# Fitting an antibody to ribosome-binding factor A

Ribosome-binding factor A is a bacterial protein that helps the small ribosomal subunit mature. The site considered here spanned an exposed strand, the sheet it belongs to and a neighbouring helix, mixing hydrophobic and charged side chains.

Target sequence: MVTGGGKRATRVAELLREQIALILLHKSHDPRLKGLTVTGVEMSPDLKQARVFYLLREGADGEQVRTALKKALGFIKQELAREHLLRVMPEFFFLPDTGLDKAARLEELLHSLEVPESEKEPKG

Starting antibody Fv: VH: EVKLVESGGGLVQPGGSLKLSCATSGFTFSNYDFYWVRQNSEKRLEWVAFISSSGSKIFYADIVKGRFTISRDNAKNTLYLQMSRLKSEDTAMYYCTRVWPIIALNGGTLPVFLDWGQGTLVTVSA VL: DIQMTQTTSSLSASLGDRVTISCRASQDISKNLNWYQQKPDGTVKLLIFYTYLPQSGVPSRFSGSGSGTDYSLTISNLEQEDIATYFCQQSRGFPLTFGGGTKLEIL

This is the structural model for those sequences.
């Protein structure tokens, strides 16, 4: 019955990171959330807690972004429930990412969210 | 690597002044709120002053209002505490601390003292 | 202001023991409680935030629990490096306030 908790939690964390990032980027109407990039998710082995790490873009007003994020928590949970990734919604914590070179990590994560590059950039 | 390094402490007479500095590196200073927190000879920790990331919000503990001024220079990644009219009860180890603003499920903000410097000792003695 | 009380100011235990350090708030703080370790040299680090969430790099022998006004830090299988003073701190309301600390001595 019990699978390796580390493998399952890691896989769910990866899926949650992708889904939360997509919800914030494409489904939220609050422009203040455009300054927030989800950099990772850590799940507890029992899948009851999720730590969502984020970075702020240069020039973003952190207080305004956090205010917008607080207001969006219910929406995020509702959209995640539609995806049926989890039987029970975990307790979410949103934390500024403090563990990596900010610029390099932000660049990598932004690339992981891009649509496949099938055309050259249209402008100069 | 995150570093917070306090300096400017020392021995002063009552009524004197000192300016503490906290030099920081390893993170984007302008994204974070800061506190000065002090520890007295009885080892009690108490907040002294708060400054928000933009510098737009500043608060002081009642016991230091009018005597201490917190400031920050985001271009130099440095936090300051100007202390004036010092009293013997201001004798303490002074720490700068970086705030980690965690948002919990119900929308509450949980400020956490994420990083602490090594402290700088201020001794006010006649 | 929310007052935080650690009634035990000093605690002695042997290597390998399990100890529990208590922290009480003057009002409900809804798990908005953090724990810090201060080593004898004065170095302070975050151990536990939001009652039970360990900070990165904190050994698994440290755990936190509690709700409402009553909280605790448990250290299992004590090691020599755990000689320190432990402070609780509430983040429910401004101003942020600390308990008085519990000094842990081994042997």
């Amino acid at each position: 019955m019990v699978t390796g908790g580390g493998k399952r939690a890691t896989r769910v964390a990866e899926l949650l990171r992708e889904q939360i990032a997509l919800i914030l980027l494409h489904k939220s109407h609050d422009p203040r959330l455009k300054g927030l990039t989800v950099t990772g998710v850590e799940m507890s082995p029992d899948l009851k807690q999720a730590r969502v790490f984020y970075l702020l873009r240069e020039g973003a007003d952190g207080e305004q972004v956090r205010t917008a994020l607080k207001k969006a928590l219910g929406f995020i949970k509702q959209e995640l429930a539609r995806e049926h990734l989890l039987r029970v919604m975990p307790e979410f914590f949103f934390l500024p990412d403090t563990g990596l070179d900010k610029a390099a990590r932000l660049e990598e994560l932004l690339h992981s969210l891009e649509v496949p590059e099938s055309e050259k950039e249209p402008k100069g | 690597e995150v570093k917070l390094v306090e300096s400017g402490g020392g021995l002063v007479q009552p009524g004197g002044s000192l300016k503490l500095s906290c030099a920081t590196s390893g993170f984007t200073f302008s994204n974070y709120d800061f506190y000065w927190v002090r520890q007295n000879s009885e080892k009690r920790l108490e907040w002294v002053a708060f400054i928000s990331s933009s510098g737009s919000k500043i608060f002081y503990a009642d016991i230091v209002k009018g005597r201490f001024t917190i400031s920050r220079d985001n271009a130099k990644n440095t936090l300051y505490l100007q202390m004036s009219r010092l009293k013997s009860e201001d004798t303490a180890m002074y720490y700068c601390t970086r705030v980690w603003p965690i948002i919990a499920l119900n929308g509450g903000t949980l400020p956490v003292f994420l990083d602490w410097g090594q402290g700088t000792l201020v001794t006010v003695s006649a | 202001d929310i007052q935080m009380t650690q009634t035990t100011s000093s605690l002695s235990a042997s290597l390998g023991d399990r100890v529990t350090i208590s922290c009480r708030a003057s009002q409900d703080i809804s798990k908005n409680l953090n724990w810090y370790q201060q080593k004898p040299d004065g170095t302070v680090k975050l151990l536990i935030f939001y009652t039970y969430l360990p900070q990165s790099g904190v050994p698994s022998r440290f755990s936190g629990s509690g709700s409402g006004t009553d909280y605790s830090l448990t250290i299992s299988n004590l090691e020599q490096e755990d000689i320190a003073t432990y402070f609780c701190q509430q983040s429910r309301g401004f101003p942020l306030t600390f308990g008085g600390g519990t000094k842990l001595e081994i042997l």

Numbering is sequential along each chain. All structures and binding outcomes here are computer predictions, not measurements.

At the start, the third heavy-chain loop, CDR-H3, lay along the strand, where heavy-chain Ile103 and Leu105 made backbone-to-backbone hydrogen bonds with target Phe94 and Phe92. The second light-chain loop, CDR-L2, covered target Glu91 and Phe93. Each trial was compared with the baseline, the best design up to that point.

## CDR-H3 and CDR-L2 along the strand

Trial 1 paired heavy-chain Arg98Ser with Trp100Ile, and predicted affinity fell. The tryptophan had rested on target Leu95 and Pro96 and hydrogen-bonded to the latter's backbone, while the arginine only grazed target Thr98. The variant could not be placed reliably, so either swap could have been responsible.

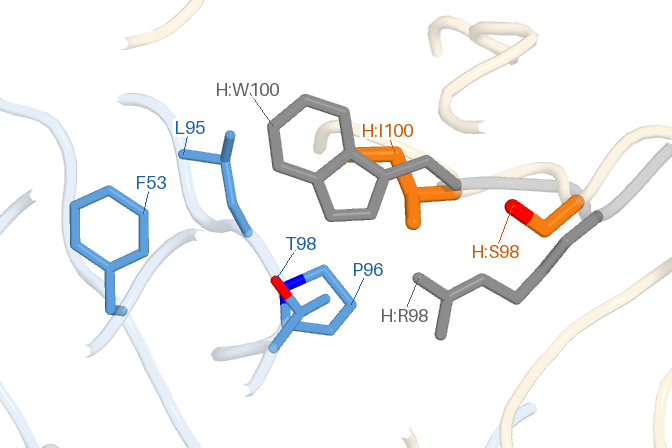
Heavy-chain Arg98Ser and Trp100Ile near target Leu95, Pro96 and Thr98, with old side chains gray, new ones orange and target residues blue. Throughout, dashed lines are the polar contacts of just the one model drawn; the description keeps to bonds found in a majority of the models.

Trial 2 tested heavy-chain Leu105Val with light-chain Tyr50Leu; the variant was predicted to bind far less strongly than the baseline. Heavy-chain Leu105 had touched target Lys77, Glu91 and Phe92, and the tyrosine had hydrogen-bonded to target Glu91 while lying against Phe93. No dependable structure emerged, but valine's shorter reach and the missing tyrosine ring and hydroxyl were plausible costs.

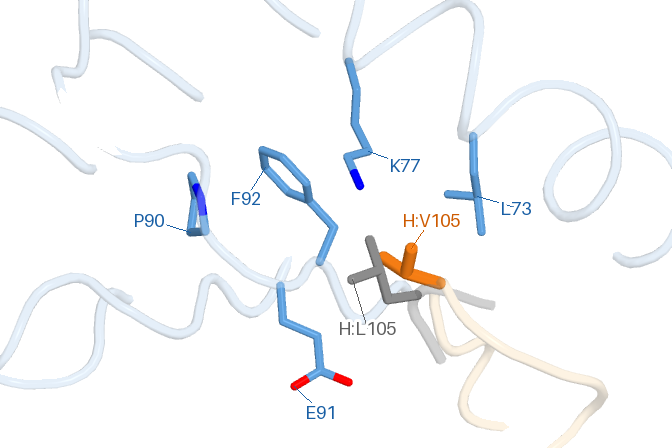
Heavy-chain Leu105Val near target Leu73, Lys77, Glu91 and Phe92.

In trial 3, the sequence containing heavy-chain Asn31Leu and light-chain Tyr50Trp and Tyr52Phe was computed to bind far more loosely. The asparagine had merely brushed target Leu56, whereas both tyrosines had hydrogen-bonded to target Glu91. Their replacements were aromatic but lacked hydroxyls, which may have mattered, although the new arrangement was uncertain.

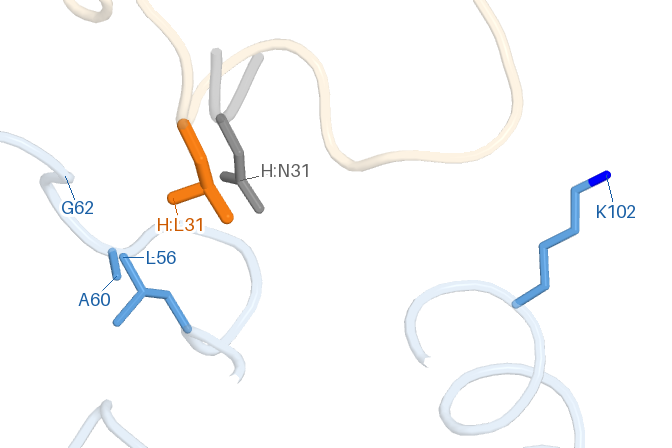
Heavy-chain Asn31Leu near target Leu56, Ala60 and Gly62.

Trial 4 introduced heavy-chain Arg98Ile and Trp100Glu, and modelled binding was far less favorable than the baseline's. The complex was unresolved. Glutamate would seem ill suited to the nonpolar target Leu95 and Pro96, but losing the arginine, as in trial 1, might also have unsettled the loop's base.

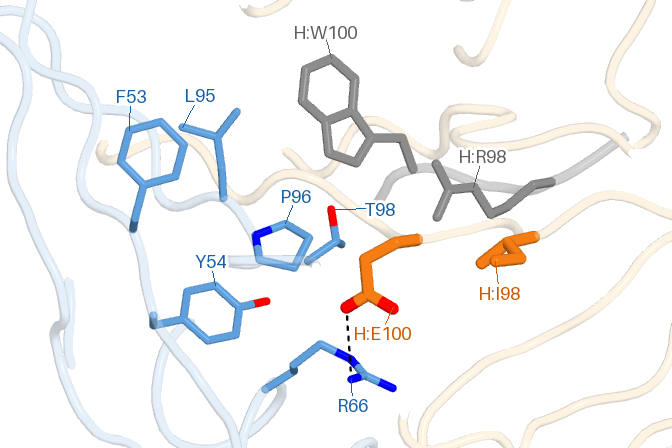
Heavy-chain Arg98Ile and Trp100Glu near target Leu95, Pro96 and Thr98.

## The flanks at CDR-H1 and CDR-L2

Under trial 5's swaps, heavy-chain Asn31Gln and light-chain Pro54Leu, predicted binding improved. Glutamine, one carbon longer than asparagine, hydrogen-bonded to the backbones of target Leu56 and Arg57 and nestled against the former, while its own backbone bonded to target Arg66. The leucine kept proline's backbone bond to target Arg51. The contacts suggested glutamine contributed more, though neither swap was tested alone. Both entered the baseline.

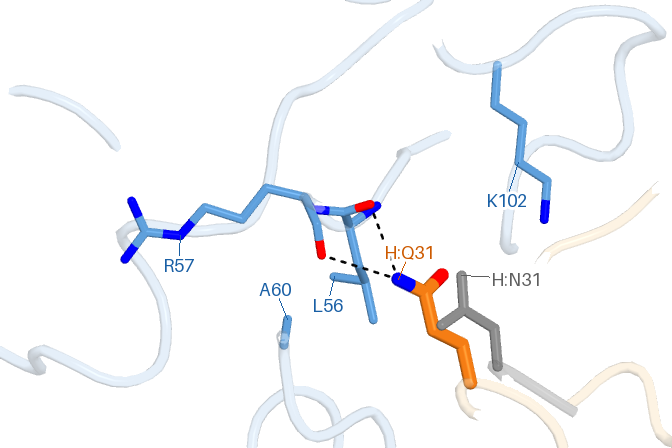
Heavy-chain Asn31Gln near target Leu56, Arg57 and Ala60.

Trial 6 combined heavy-chain Tyr32Arg with light-chain Tyr50Phe, and expected affinity declined. Arginine only skimmed target Pro96, where tyrosine had packed. Phenylalanine stayed against target Phe93 but could not hydrogen-bond to Glu91. Heavy-chain Gln31 and Ser54 also lost contacts, so the cost may have been spread across the interface.

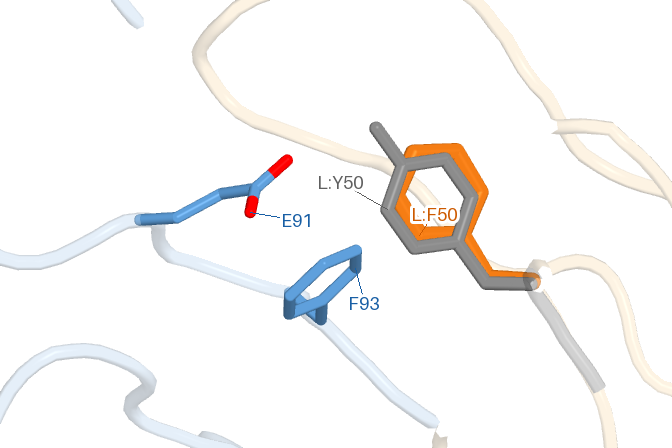
Light-chain Tyr50Phe beside target Glu91 and Phe93.

Trial 7 assessed light-chain Tyr50Arg and Leu54Trp; the variant was predicted to bind less strongly. Arginine formed a salt bridge with target Glu91 and still touched Phe93, while tryptophan kept the backbone bond to target Arg51 and added packing there. These reasonable-looking contacts did not explain the decline.

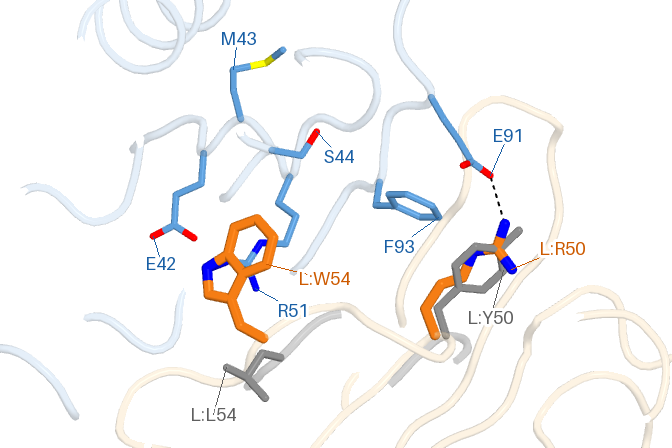
Light-chain Tyr50Arg and Leu54Trp with target Arg51, Glu91 and Phe93.

In trial 8, the sequence carrying heavy-chain Thr28Asp, Tyr32Arg and Ser54Lys plus light-chain Leu54Phe was computed to bind much more loosely. The threonine had made no lasting contact, but the tyrosine had met target Pro96, the serine target Glu63 and the leucine target Arg51. Lysine near a glutamate might look attractive, but no trustworthy structure showed whether they paired or which swap hurt.

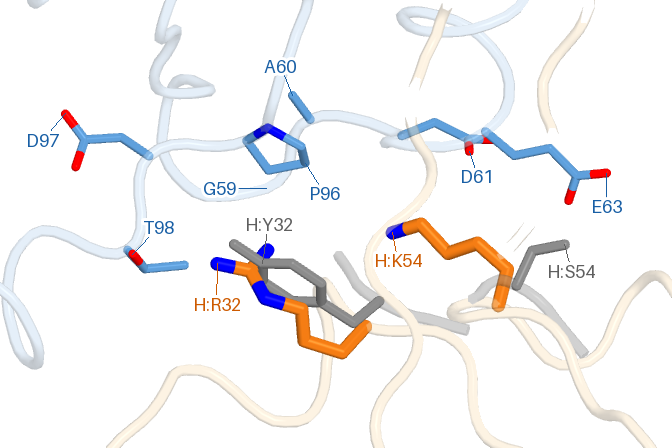
Heavy-chain Tyr32Arg and Ser54Lys near target Glu63, Pro96 and Asp97.

## Between strand and helix

Trial 9 made heavy-chain Ala104Lys, Leu105Met and Leu114His, and in the modelled complex the variant bound more favorably. Lysine retained alanine's contact with target Phe93. Methionine, like leucine, lay against target Leu73, Lys77 and Phe92 and preserved the backbone pairing. Histidine gave up a faint contact with target Thr98, and heavy-chain Trp100 lost its hydrogen bond. Flexible methionine may have fitted better, but the contacts offered no clear explanation. All three swaps were carried forward.

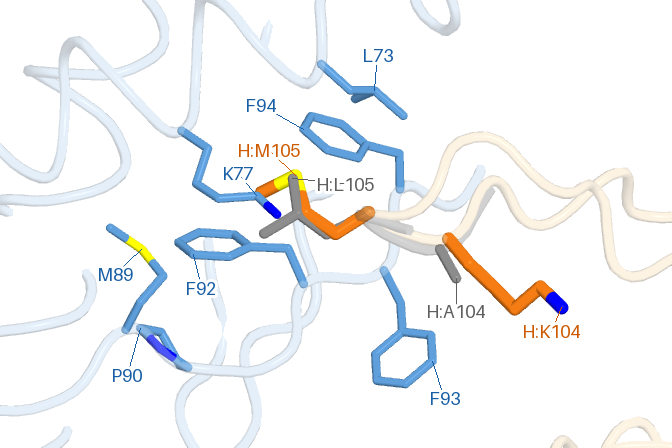
Heavy-chain Ala104Lys and Leu105Met with target Leu73, Lys77, Phe92 and Phe93.

Under trial 10's heavy-chain Ser53Gln and Ser56Leu and light-chain Tyr50Lys and Tyr52Arg, predicted binding was severely impaired. Both serines had sat by target Glu63, the second making a hydrogen bond that leucine's side chain cannot. The tyrosines had covered target Phe93 and Gln49. With no reliable placement, crowding and lost aromatic packing remained only possibilities.

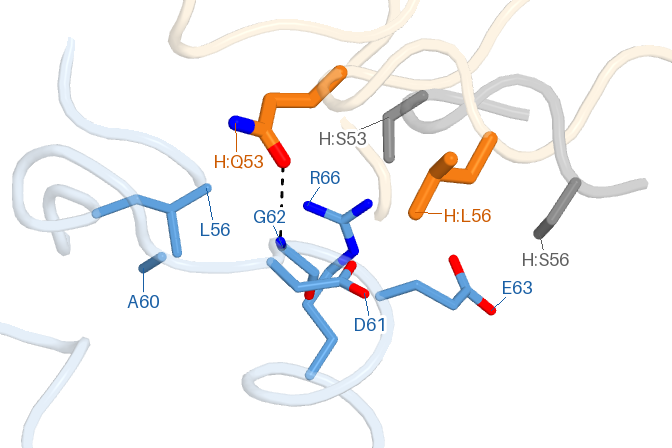
Heavy-chain Ser53Gln and Ser56Leu near target Glu63 and Arg66.

Trial 11 brought heavy-chain Ile103Trp, Lys104Val and Thr109Gln together with light-chain Leu54Gln, and computed affinity dropped sharply. Tryptophan held the backbone pairing but traded target Leu69 for Leu73, perhaps because its bulk sat differently against the helix. Heavy-chain Gln109 lost threonine's hydrogen bond to target Lys70. Valine added contact with target Glu91, and light-chain Gln54 kept the backbone bond to target Arg51.

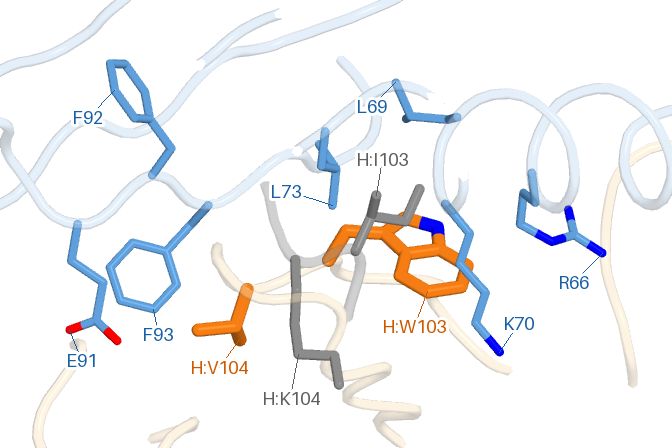
Heavy-chain Ile103Trp and Lys104Val with target Leu69, Lys70, Leu73, Glu91 and Phe93.

## The helix face

Trial 12 examined heavy-chain Pro101Asp and Gly108Ser; the variant was predicted to bind more strongly. Proline had simply leaned on target Arg66, whereas aspartate formed a salt bridge with it. Heavy-chain position 108 had no stable target contact before or after, making the charge pair the likelier cause. Although heavy-chain Thr109 lost its bond to target Lys70, both swaps joined the baseline.

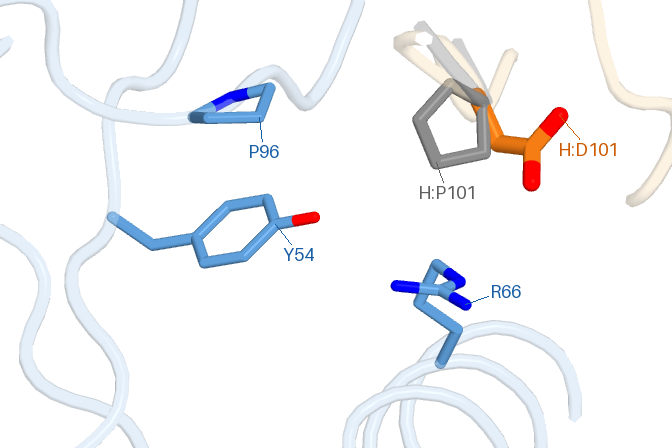
Heavy-chain Pro101Asp with target Tyr54, Arg66 and Pro96.

In trial 13, the sequence with heavy-chain Ile103Met and Gly107Asp and light-chain Phe49Asn and Tyr52His was expected to bind far more loosely. Methionine added contacts with target Tyr54 and Phe94, but aspartate found no steady partner. Asparagine lost phenylalanine's packing against target Arg51, and histidine hydrogen-bonded to target Gln49 instead of Glu91. The light-chain losses may have outweighed gains elsewhere, including a salt bridge from heavy-chain Lys104 to target Glu91.

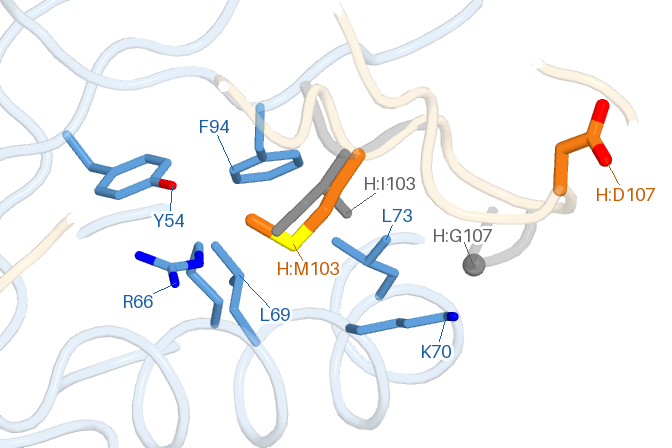
Heavy-chain Ile103Met and Gly107Asp with target Tyr54, Arg66, Lys70, Leu73 and Phe94.

Trial 14 combined heavy-chain Ser54Gly, Trp100Leu and Asp101Glu with light-chain Asn32Phe, and modelled binding was more favorable. The longer glutamate bridged both target Arg66 and Lys70, and heavy-chain Lys104 paired with target Glu91. Leucine kept only target Pro96 among tryptophan's partners, glycine surrendered a hydrogen bond to target Glu63, and light-chain position 32 remained without steady contact. The added salt bridges plausibly outweighed the losses, and all four swaps were kept.

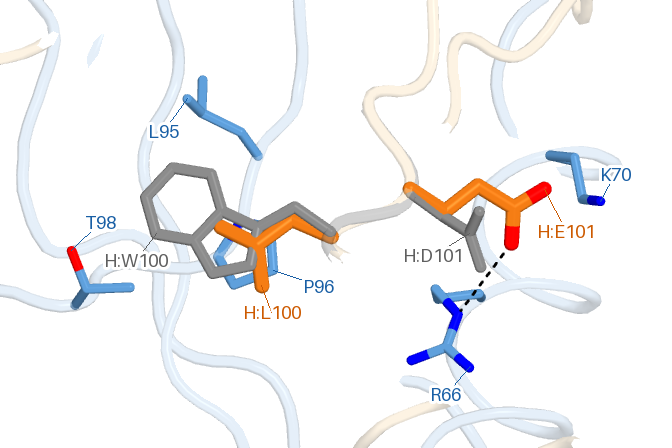
Heavy-chain Trp100Leu and Asp101Glu with target Arg66, Lys70, Leu95 and Pro96.

## The whole interface

Trial 14 gave the best design overall, with predicted binding far better than at the start.

Final sequence: VH: EVKLVESGGGLVQPGGSLKLSCATSGFTFSQYDFYWVRQNSEKRLEWVAFISSGGSKIFYADIVKGRFTISRDNAKNTLYLQMSRLKSEDTAMYYCTRVLEIIKMNGSTLPVFHDWGQGTLVTVSA VL: DIQMTQTTSSLSASLGDRVTISCRASQDISKFLNWYQQKPDGTVKLLIFYTYLLQSGVPSRFSGSGSGTDYSLTISNLEQEDIATYFCQQSRGFPLTFGGGTKLEIL

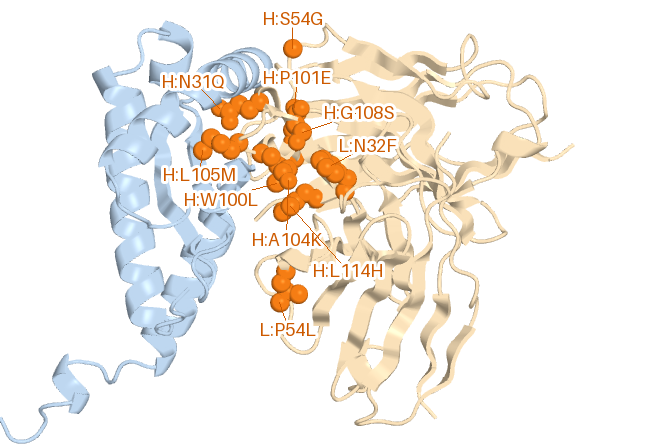
The final complex, with the target pale blue, the binder pale orange and side chains that differ from the start as orange spheres.

The predictions favored a CDR-H3 whose backbone paired with the target strand at heavy-chain positions 103 and 105, with hydrophobic isoleucine and methionine facing the helix. Around that core they favored complementary charges: heavy-chain Glu101 for target Arg66 and Lys70, and heavy-chain Lys104 for target Glu91. Leucine sufficed at heavy-chain position 100 to cover target Pro96.

On the flanks, they favored heavy-chain Gln31 reaching the target backbone, small polar serines at heavy-chain positions 52, 53 and 56 around target Glu63, and aromatic light-chain Phe49, Tyr50 and Tyr52 over the sheet, with both hydroxyls available to target Glu91.

The predictions argued against replacing either of those tyrosines, even with a positive residue, and against replacing heavy-chain Tyr32, Arg98 or Ile103. Every trial that did so fared worse, though each changed several residues, so these cautions remain inferences.